Designing a nanobody against an Rha family transcriptional regulator

The surface this nanobody covers is a helical stretch near the target's C-terminus, rich in charged side chains, together with the loops beside it. The target is an Rha family transcriptional regulator from Enterobacterales, or possibly one domain of it. Every structure and binding effect described here is a computed prediction, and none has been measured.

Target sequence: MQSTTKSLLDDQLVDMKFIVNYSGMTDKWFYKLMKLNRFPKGIKLGSNRRWFKSEVEAWFQERVDESPK

Starting nanobody: QVQLVESGGGLVQAEGSLRLSCLVSGDAGRILSMGWYRQAPGKQREFVARILGETLIRYADSVRGRFTISKDNSKKTLYLQMGSLQPEDTAVYYCRLRSYTVYWGQGTQVTVSS

Folding the sequences together gives this model.
Amino acid sequence: MQSTTKSLLDDQLVDMKFIVNYSGMTDKWFYKLMKLNRFPKGIKLGSNRRWFKSEVEAWFQERVDESPK
Amino acid sequence: QVQLVESGGGLVQAEGSLRLSCLVSGDAGRILSMGWYRQAPGKQREFVARILGETLIRYADSVRGRFTISKDNSKKTLYLQMGSLQPEDTAVYYCRLRSYTVYWGQGTQVTVSS
Repeated sequence: MQSTTKSLLDDQLVDMKFIVNYSGMTDKWFYKLMKLNRFPKGIKLGSNRRWFKSEVEAWFQERVDESPK
Repeated sequence: QVQLVESGGGLVQAEGSLRLSCLVSGDAGRILSMGWYRQAPGKQREFVARILGETLIRYADSVRGRFTISKDNSKKTLYLQMGSLQPEDTAVYYCRLRSYTVYWGQGTQVTVSS
């Protein structure tokens, strides 16, 4: 059975600026979470770091779902 | 297209241990996270533990230090090792998988007697 999962061509790479703008938090806050293994580390592409957008979205969605109702 | 089948539940005495398993069958596509939730009688379903990606583990405060979540990608199986079980851990435990959408298992009963 063929998966309905997005292909890599459909799953954009985003940078820290995107994540900061989306969340309203700071880059320093996310880098701290990365050191604590509490935020995805993403992919190093040379001196730049990128994340799959779906990975970032999943992280935020899981925090929403994990919150007490 | 995707089925999550929990096993390993049962009756156990307080301070005992159980290991829950969740077999993923079918094509889940790109799995973004897997985890466990539980629902005790008369209560809302609550978060227990999850793995996001391969390494980002989070536990509910009530189980941290007593439960360990892990997975085996080659066996397509998620585990929950439950130690130091207390009567308050009595619940139906549900496996949960997030890919493009969220899938739930049917649950497995864990009953902890004093």

Residues are numbered sequentially along each chain, without an antibody numbering scheme. Each round mutates the incumbent, the best nanobody so far, and is judged against it.

1. Arg96, in the binder's CDR3 loop, forms salt bridges with Glu62 and Asp65 on the target helix. How does Arg96His compare with the incumbent in affinity? Prediction: it falls far short. The variant cannot be placed on the target with confidence. Histidine is shorter and mostly uncharged at neutral pH, so it is probably a poor partner for these carboxylates. The starting design remains the incumbent.

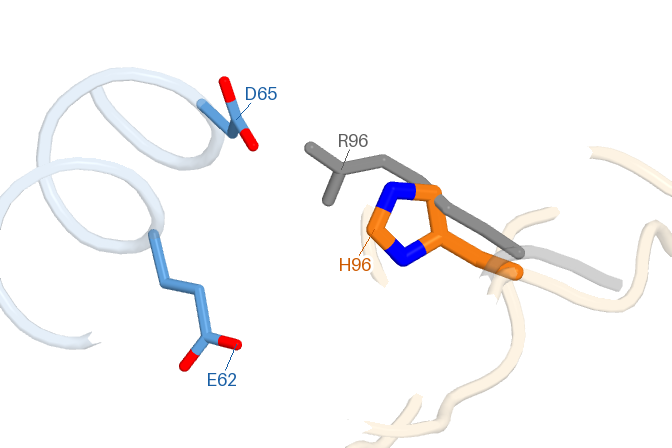
Arg96His beside Glu62 and Asp65, with the old side chain gray, the new one orange and target residues blue. Each close-up shows one of several predicted models, with close polar atoms joined by dashes; only those that persist from model to model count as bonds in the text.

2. In CDR3, Arg98 lies against the target's Ala58 and Gln61 and pairs with its Glu62 and Asp65, while Tyr100 has no steady partner. Do Arg98Ile and Tyr100Thr together make the binder less sticky? Prediction: yes, much less. No reliable pose emerges, and the pair is dropped. Losing the arginine's charge is the likelier cause, though neither mutation is tested alone.

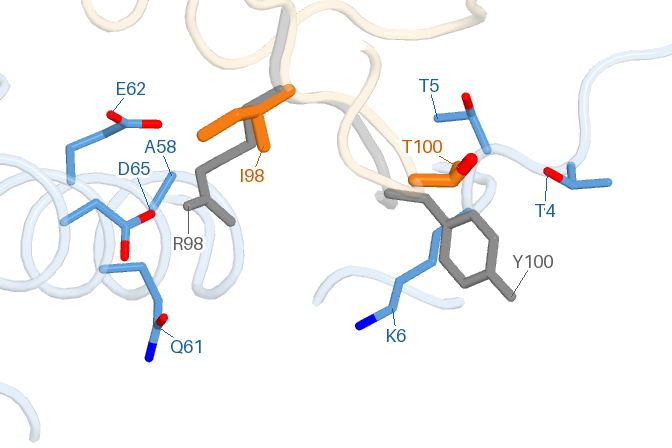
Arg98Ile and Tyr100Thr, laid onto the earlier pose, with target residues including Lys6, Ala58, Gln61, Glu62 and Asp65.

3. Thr55, in CDR2, makes a backbone hydrogen bond with Asn37 in a target loop. What does Thr55Ser do to affinity? Prediction: nothing meaningful. Serine only grazes Asn37, which suggests that neither this bond nor threonine's methyl group contributes much. Thr55 stays.

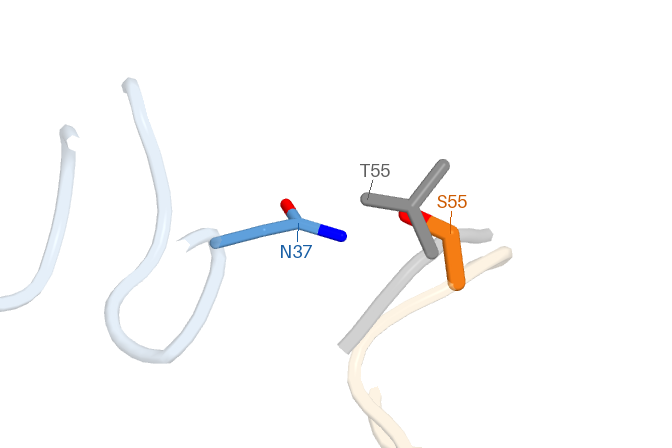
Thr55Ser beside the target's Asn37.

4. Arg30, in CDR1, forms a salt bridge with the target's Asp11 and a hydrogen bond to its Ser54. What is the likely effect of Arg30His? Prediction: likely no real change. Histidine instead hydrogen-bonds to the target's Gln2 and rests against its Lys6. The new contacts may offset the old, or neither set may matter much. Arg30 stays.

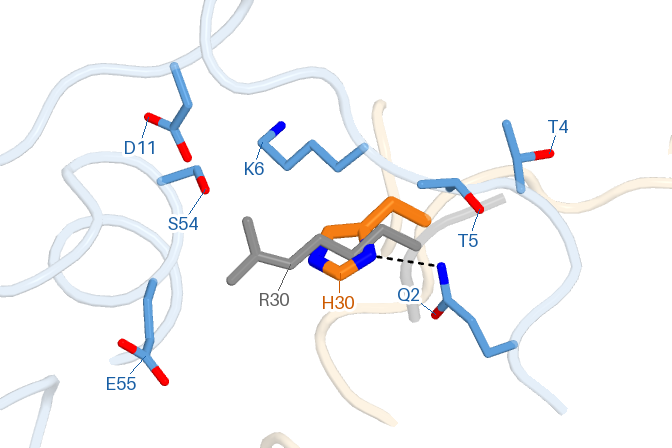
Arg30His among target residues including Gln2, Lys6, Asp11 and Ser54.

5. Arg96Lys alters the CDR3 residue that bridges to the target's Glu62 and Asp65, and Tyr100Glu replaces a side chain with no lasting target contact. Is the pair enhancing, neutral or detrimental? Prediction: enhancing. Lys96 preserves the salt bridges, and Glu100 forms a new one with the target's Lys6. That added charge pairing could explain the gain, but the mutations arrive together, so neither can claim the credit. Both enter the incumbent.

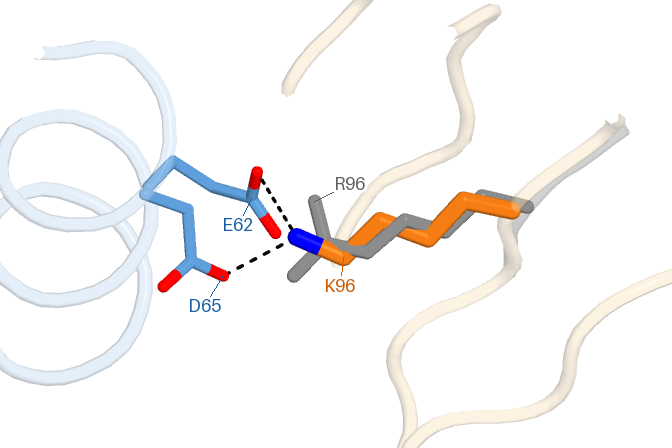
Arg96Lys beside the target's Glu62 and Asp65.

6. Leu52, in CDR2, sits against Ala58, Trp59 and Glu62 on the target helix. How does Leu52Phe measure up to the incumbent? Prediction: it outperforms it. Phenylalanine keeps those neighbours and also reaches the target's Pro40 and Glu55. The broad, flat ring probably covers this partly hydrophobic patch more fully, enough to outweigh a new closeness between like charges on the binder's Arg50 and the target's Arg63. Phe52 is carried forward.

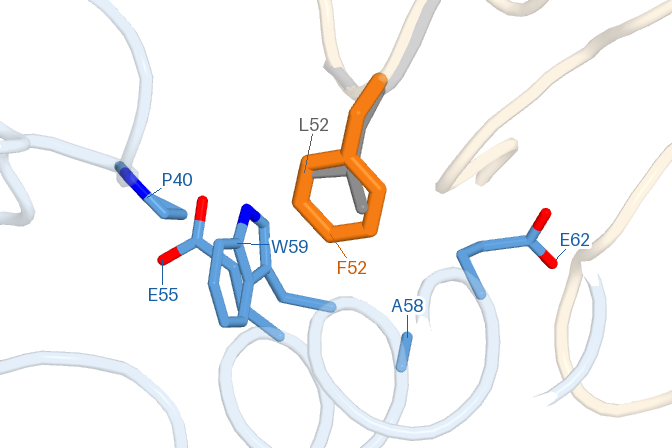
Leu52Phe with the target's Pro40, Glu55, Ala58, Trp59 and Glu62.

7. Asp27, in CDR1, brushes the target's Ser3 and Thr4, while the binder's Phe52 occupies the patch around the target's Trp59. With Asp27Phe and Phe52Trp, does the binder lose stickiness? Prediction: yes, a great deal. The modelled complex has no dependable arrangement. Tryptophan may be too large for the patch, although an exposed phenylalanine at position 27 could also be responsible. Neither is kept.

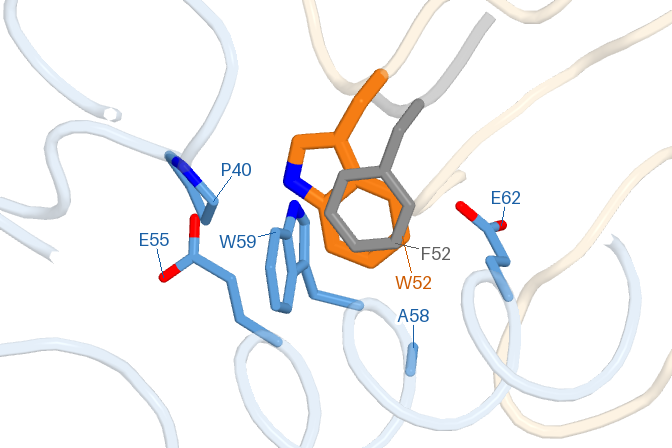
Phe52Trp with the target's Pro40, Glu55, Ala58, Trp59 and Glu62.

8. Gly29, in CDR1, makes only glancing contact with the target's Gln2 and Ser3. What does Gly29Thr do to affinity? Prediction: affinity holds steady. Threonine finds no consistent partner, so this position at the rim apparently has room for a small side chain without profiting from it. Gly29 stays.

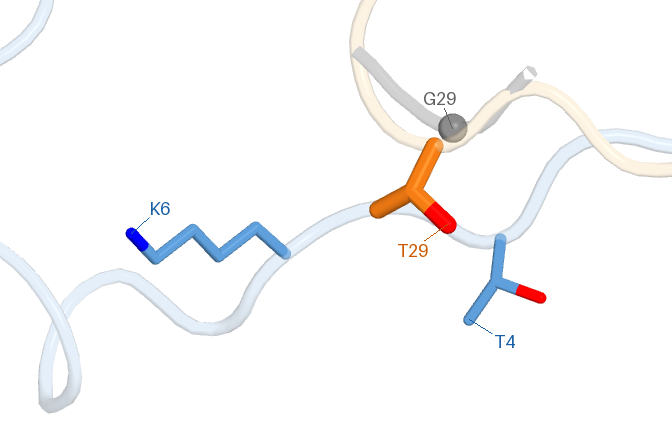
Gly29Thr near the target's Thr4 and Lys6.

9. Ser33, in CDR1, hydrogen-bonds to the target's Glu62, and Leu56, in CDR2, nestles against the target loop of Asn37, Arg38, Phe39 and Pro40. What is the likely effect of Ser33Lys with Leu56Phe? Prediction: likely a large loss in binding. The binder no longer settles into a credible pose. Lysine might seem a natural partner for Glu62, but both replacements are bulkier than the originals, and either could crowd the interface. Both are discarded.

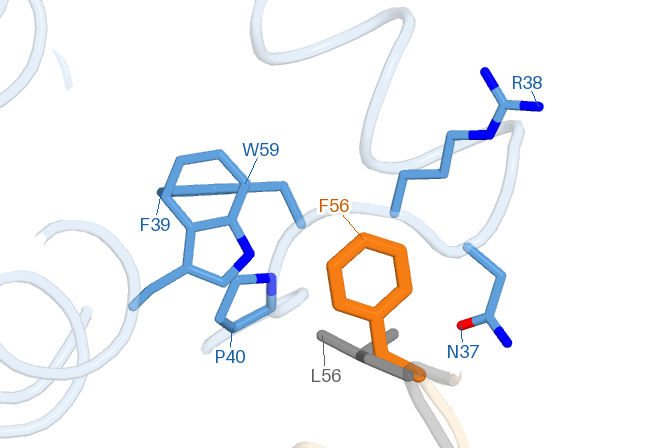
Leu56Phe, laid onto the earlier pose, with the target's Asn37, Arg38, Phe39, Pro40 and Trp59.

10. The binder's Phe52 spans the target's Pro40, Glu55, Ala58, Trp59 and Glu62. Is Phe52Thr enhancing, neutral or detrimental? Prediction: strongly detrimental. The pose becomes uncertain, and this time a single mutation is responsible. Threonine is short and partly polar, so it probably leaves bare a surface that leucine covers adequately and phenylalanine covers better. Phe52 stays.

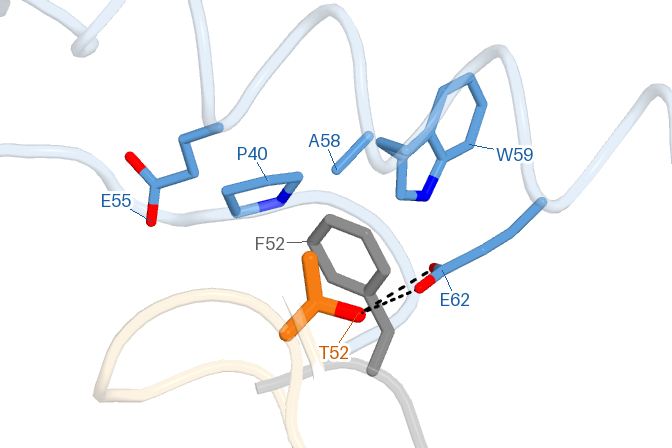
Phe52Thr with the target's Pro40, Glu55, Ala58, Trp59 and Glu62.

11. Phe52His changes the ring on that same patch, and Lys96Glu reverses the charge that pairs with the target's Glu62 and Asp65. How does this variant compare with the incumbent? Prediction: it falls short. His52 hydrogen-bonds to Glu62 and stays on the helix but loses Pro40. Glu96 gives up the salt bridges and puts a negative charge near Asp65, and the binder's Tyr37 and Arg50 lose close packing with Asp65 and Glu66, respectively. Repulsion and reduced hydrophobic cover may both contribute. The contacts do not explain why a pose survives here but not with Arg96His, in a different background. The pair is dropped.

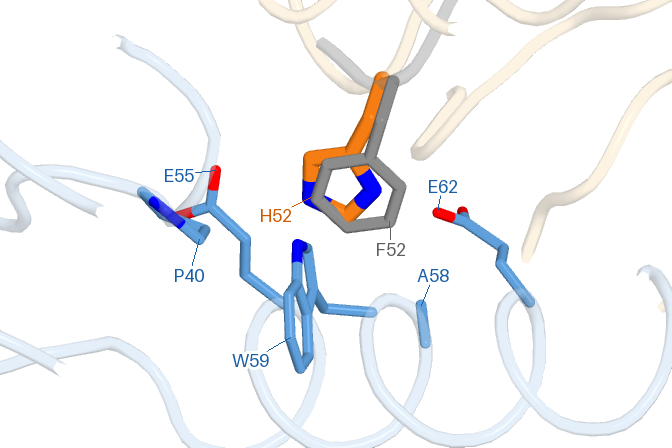
Phe52His with the target's Pro40, Glu55, Ala58, Trp59 and Glu62.

12. The binder's Gly29 lies at the edge of the interface, just reaching the target's Gln2 and Ser3. Does Gly29Asn make the binder less sticky? Prediction: no, it is about equally sticky. Asparagine skims the target's Ser3, Thr4 and Thr5. As with threonine, the side chain seems to find little to grip near the target's N-terminus, and glycine is retained.

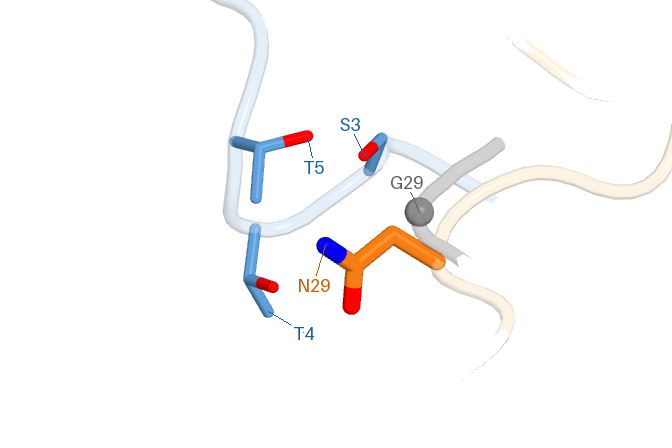
Gly29Asn near the target's Ser3, Thr4 and Thr5.

13. The binder's Arg30 engages the target's Asp11 and Ser54 while lying near the like charge of its Lys6. The binder's Leu56 rests along target residues Asn37 to Pro40. What do Arg30Ser and Leu56Val do to affinity? Prediction: they lower it sharply. Ser30 has no stable contact, and Val56 reaches only Arg38 and Phe39. The pose shifts, and the binder's Thr55, Tyr37 and Arg50 lose contacts with Asn37, Asp65 and Glu66, respectively. Since histidine is tolerated at position 30, the shorter valine is a reasonable suspect, but serine offers none of histidine's substitute contacts and may share the blame. Neither is kept.

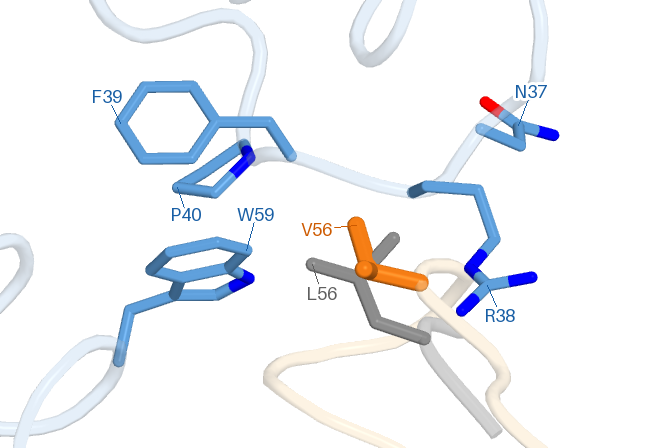
Leu56Val with the target's Asn37, Arg38, Phe39, Pro40 and Trp59.

14. The binder's Leu56 touches the target's Asn37, Arg38, Phe39 and Pro40. What is the likely effect of Leu56Ile? Prediction: likely a gain in binding. Isoleucine touches the same residues, while the binder's Thr55 gains a further hydrogen bond to Asn37 and its Ser33 loses the one to Glu62. These contacts do not clearly explain the gain. Perhaps branching nearer the backbone, with leucine's bulk preserved, fits the loop more snugly. Ile56 joins the incumbent.

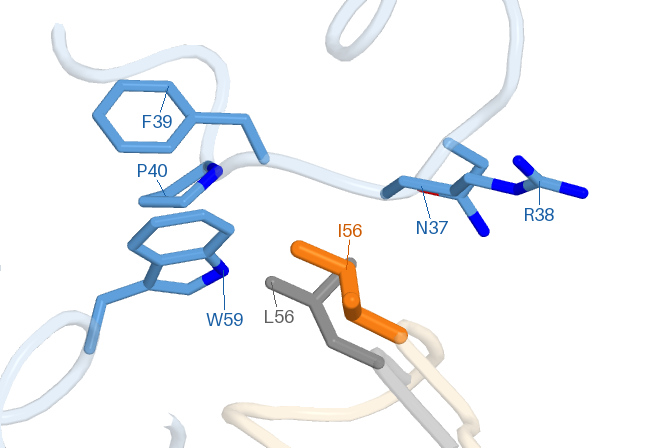
Leu56Ile with the target's Asn37, Arg38, Phe39, Pro40 and Trp59.

15. With Ile56 beside it, the binder's Thr55 now bonds to the target's Asn37 through more than the backbone alone. Is Thr55Ser enhancing, neutral or detrimental in this setting? Prediction: neutral. Serine keeps the hydrogen bonding to Asn37, and the binder's Ser33 regains its bond to the target's Glu62 with no evident benefit. Threonine's methyl group again seems dispensable. The incumbent is unchanged.

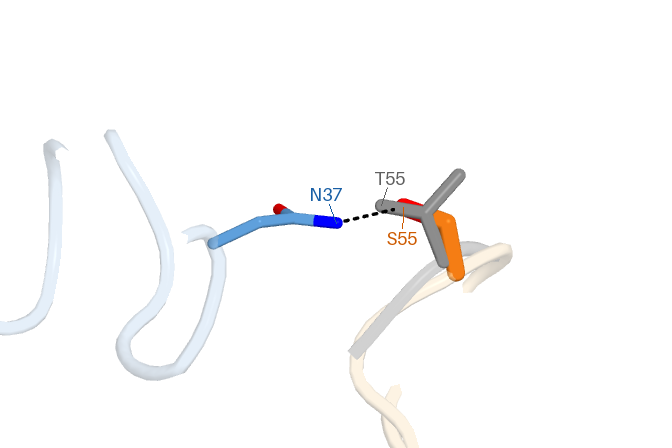
Thr55Ser beside the target's Asn37.

16. Arg50, in CDR2, lies along the target's Glu66 and forms a salt bridge with it, but also sits near the target's positively charged Arg63. How does Arg50His compare with the incumbent? Prediction: it falls short. Histidine hydrogen-bonds to Arg63 and leans on the target's Glu62, to which the binder's Ser33 bonds again, but its contact with Glu66 is gone. That salt bridge is apparently worth more than relief from the nearby like charge. Arg50 stays.

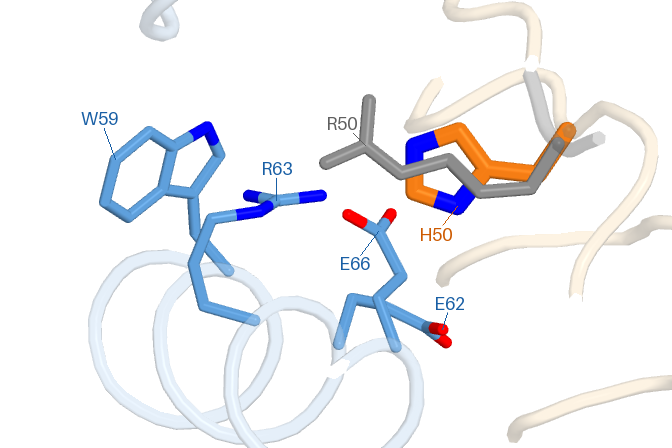
Arg50His with the target's Trp59, Glu62, Arg63 and Glu66.

The best design overall is the incumbent from round 14, carrying Leu52Phe, Leu56Ile, Arg96Lys and Tyr100Glu. It is predicted to bind far better than the starting nanobody, with a confidently modelled interface.

Final nanobody: QVQLVESGGGLVQAEGSLRLSCLVSGDAGRILSMGWYRQAPGKQREFVARIFGETIIRYADSVRGRFTISKDNSKKTLYLQMGSLQPEDTAVYYCKLRSETVYWGQGTQVTVSS

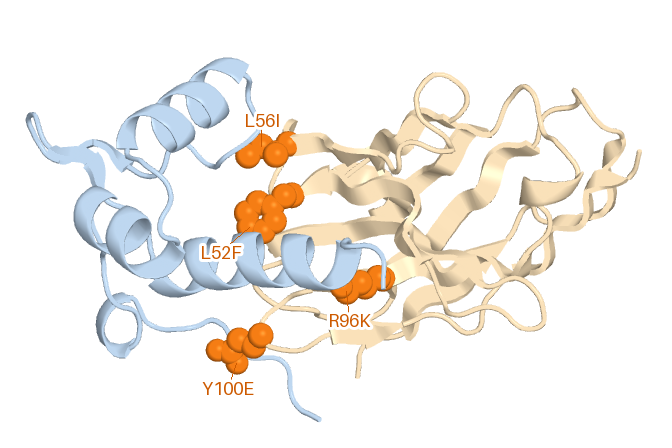
The final complex, with the target pale blue, the binder pale orange and side chains that differ from the start shown as orange spheres.

Against this target, the predictions favor long, positively charged side chains facing the acidic helix. Lysine or arginine at binder position 96 and arginine at 98 meet the target's Glu62 and Asp65, while arginines at 50 and 58 meet its Glu66. The evidence is direct for 96 and 50, comes from a paired mutation for 98, and rests on contacts alone for 58. Glu100 accompanies a predicted gain, but its salt bridge to the target's Lys6 is not among the final model's contacts.

The predictions also favor well-sized hydrophobic residues in CDR2: phenylalanine at 52, over the target's Pro40, Ala58 and Trp59, and isoleucine at 56, against its Asn37 to Pro40 loop. Binder positions 29, 30 and 55 accept some substitutions with little computed effect. The choices to avoid are histidine at 50 or 96 and threonine at 52. Glutamate at 96, isoleucine at 98, tryptophan or histidine at 52, valine or phenylalanine at 56, serine at 30 and lysine at 33 also warrant caution, though each is disfavored only as part of a pair.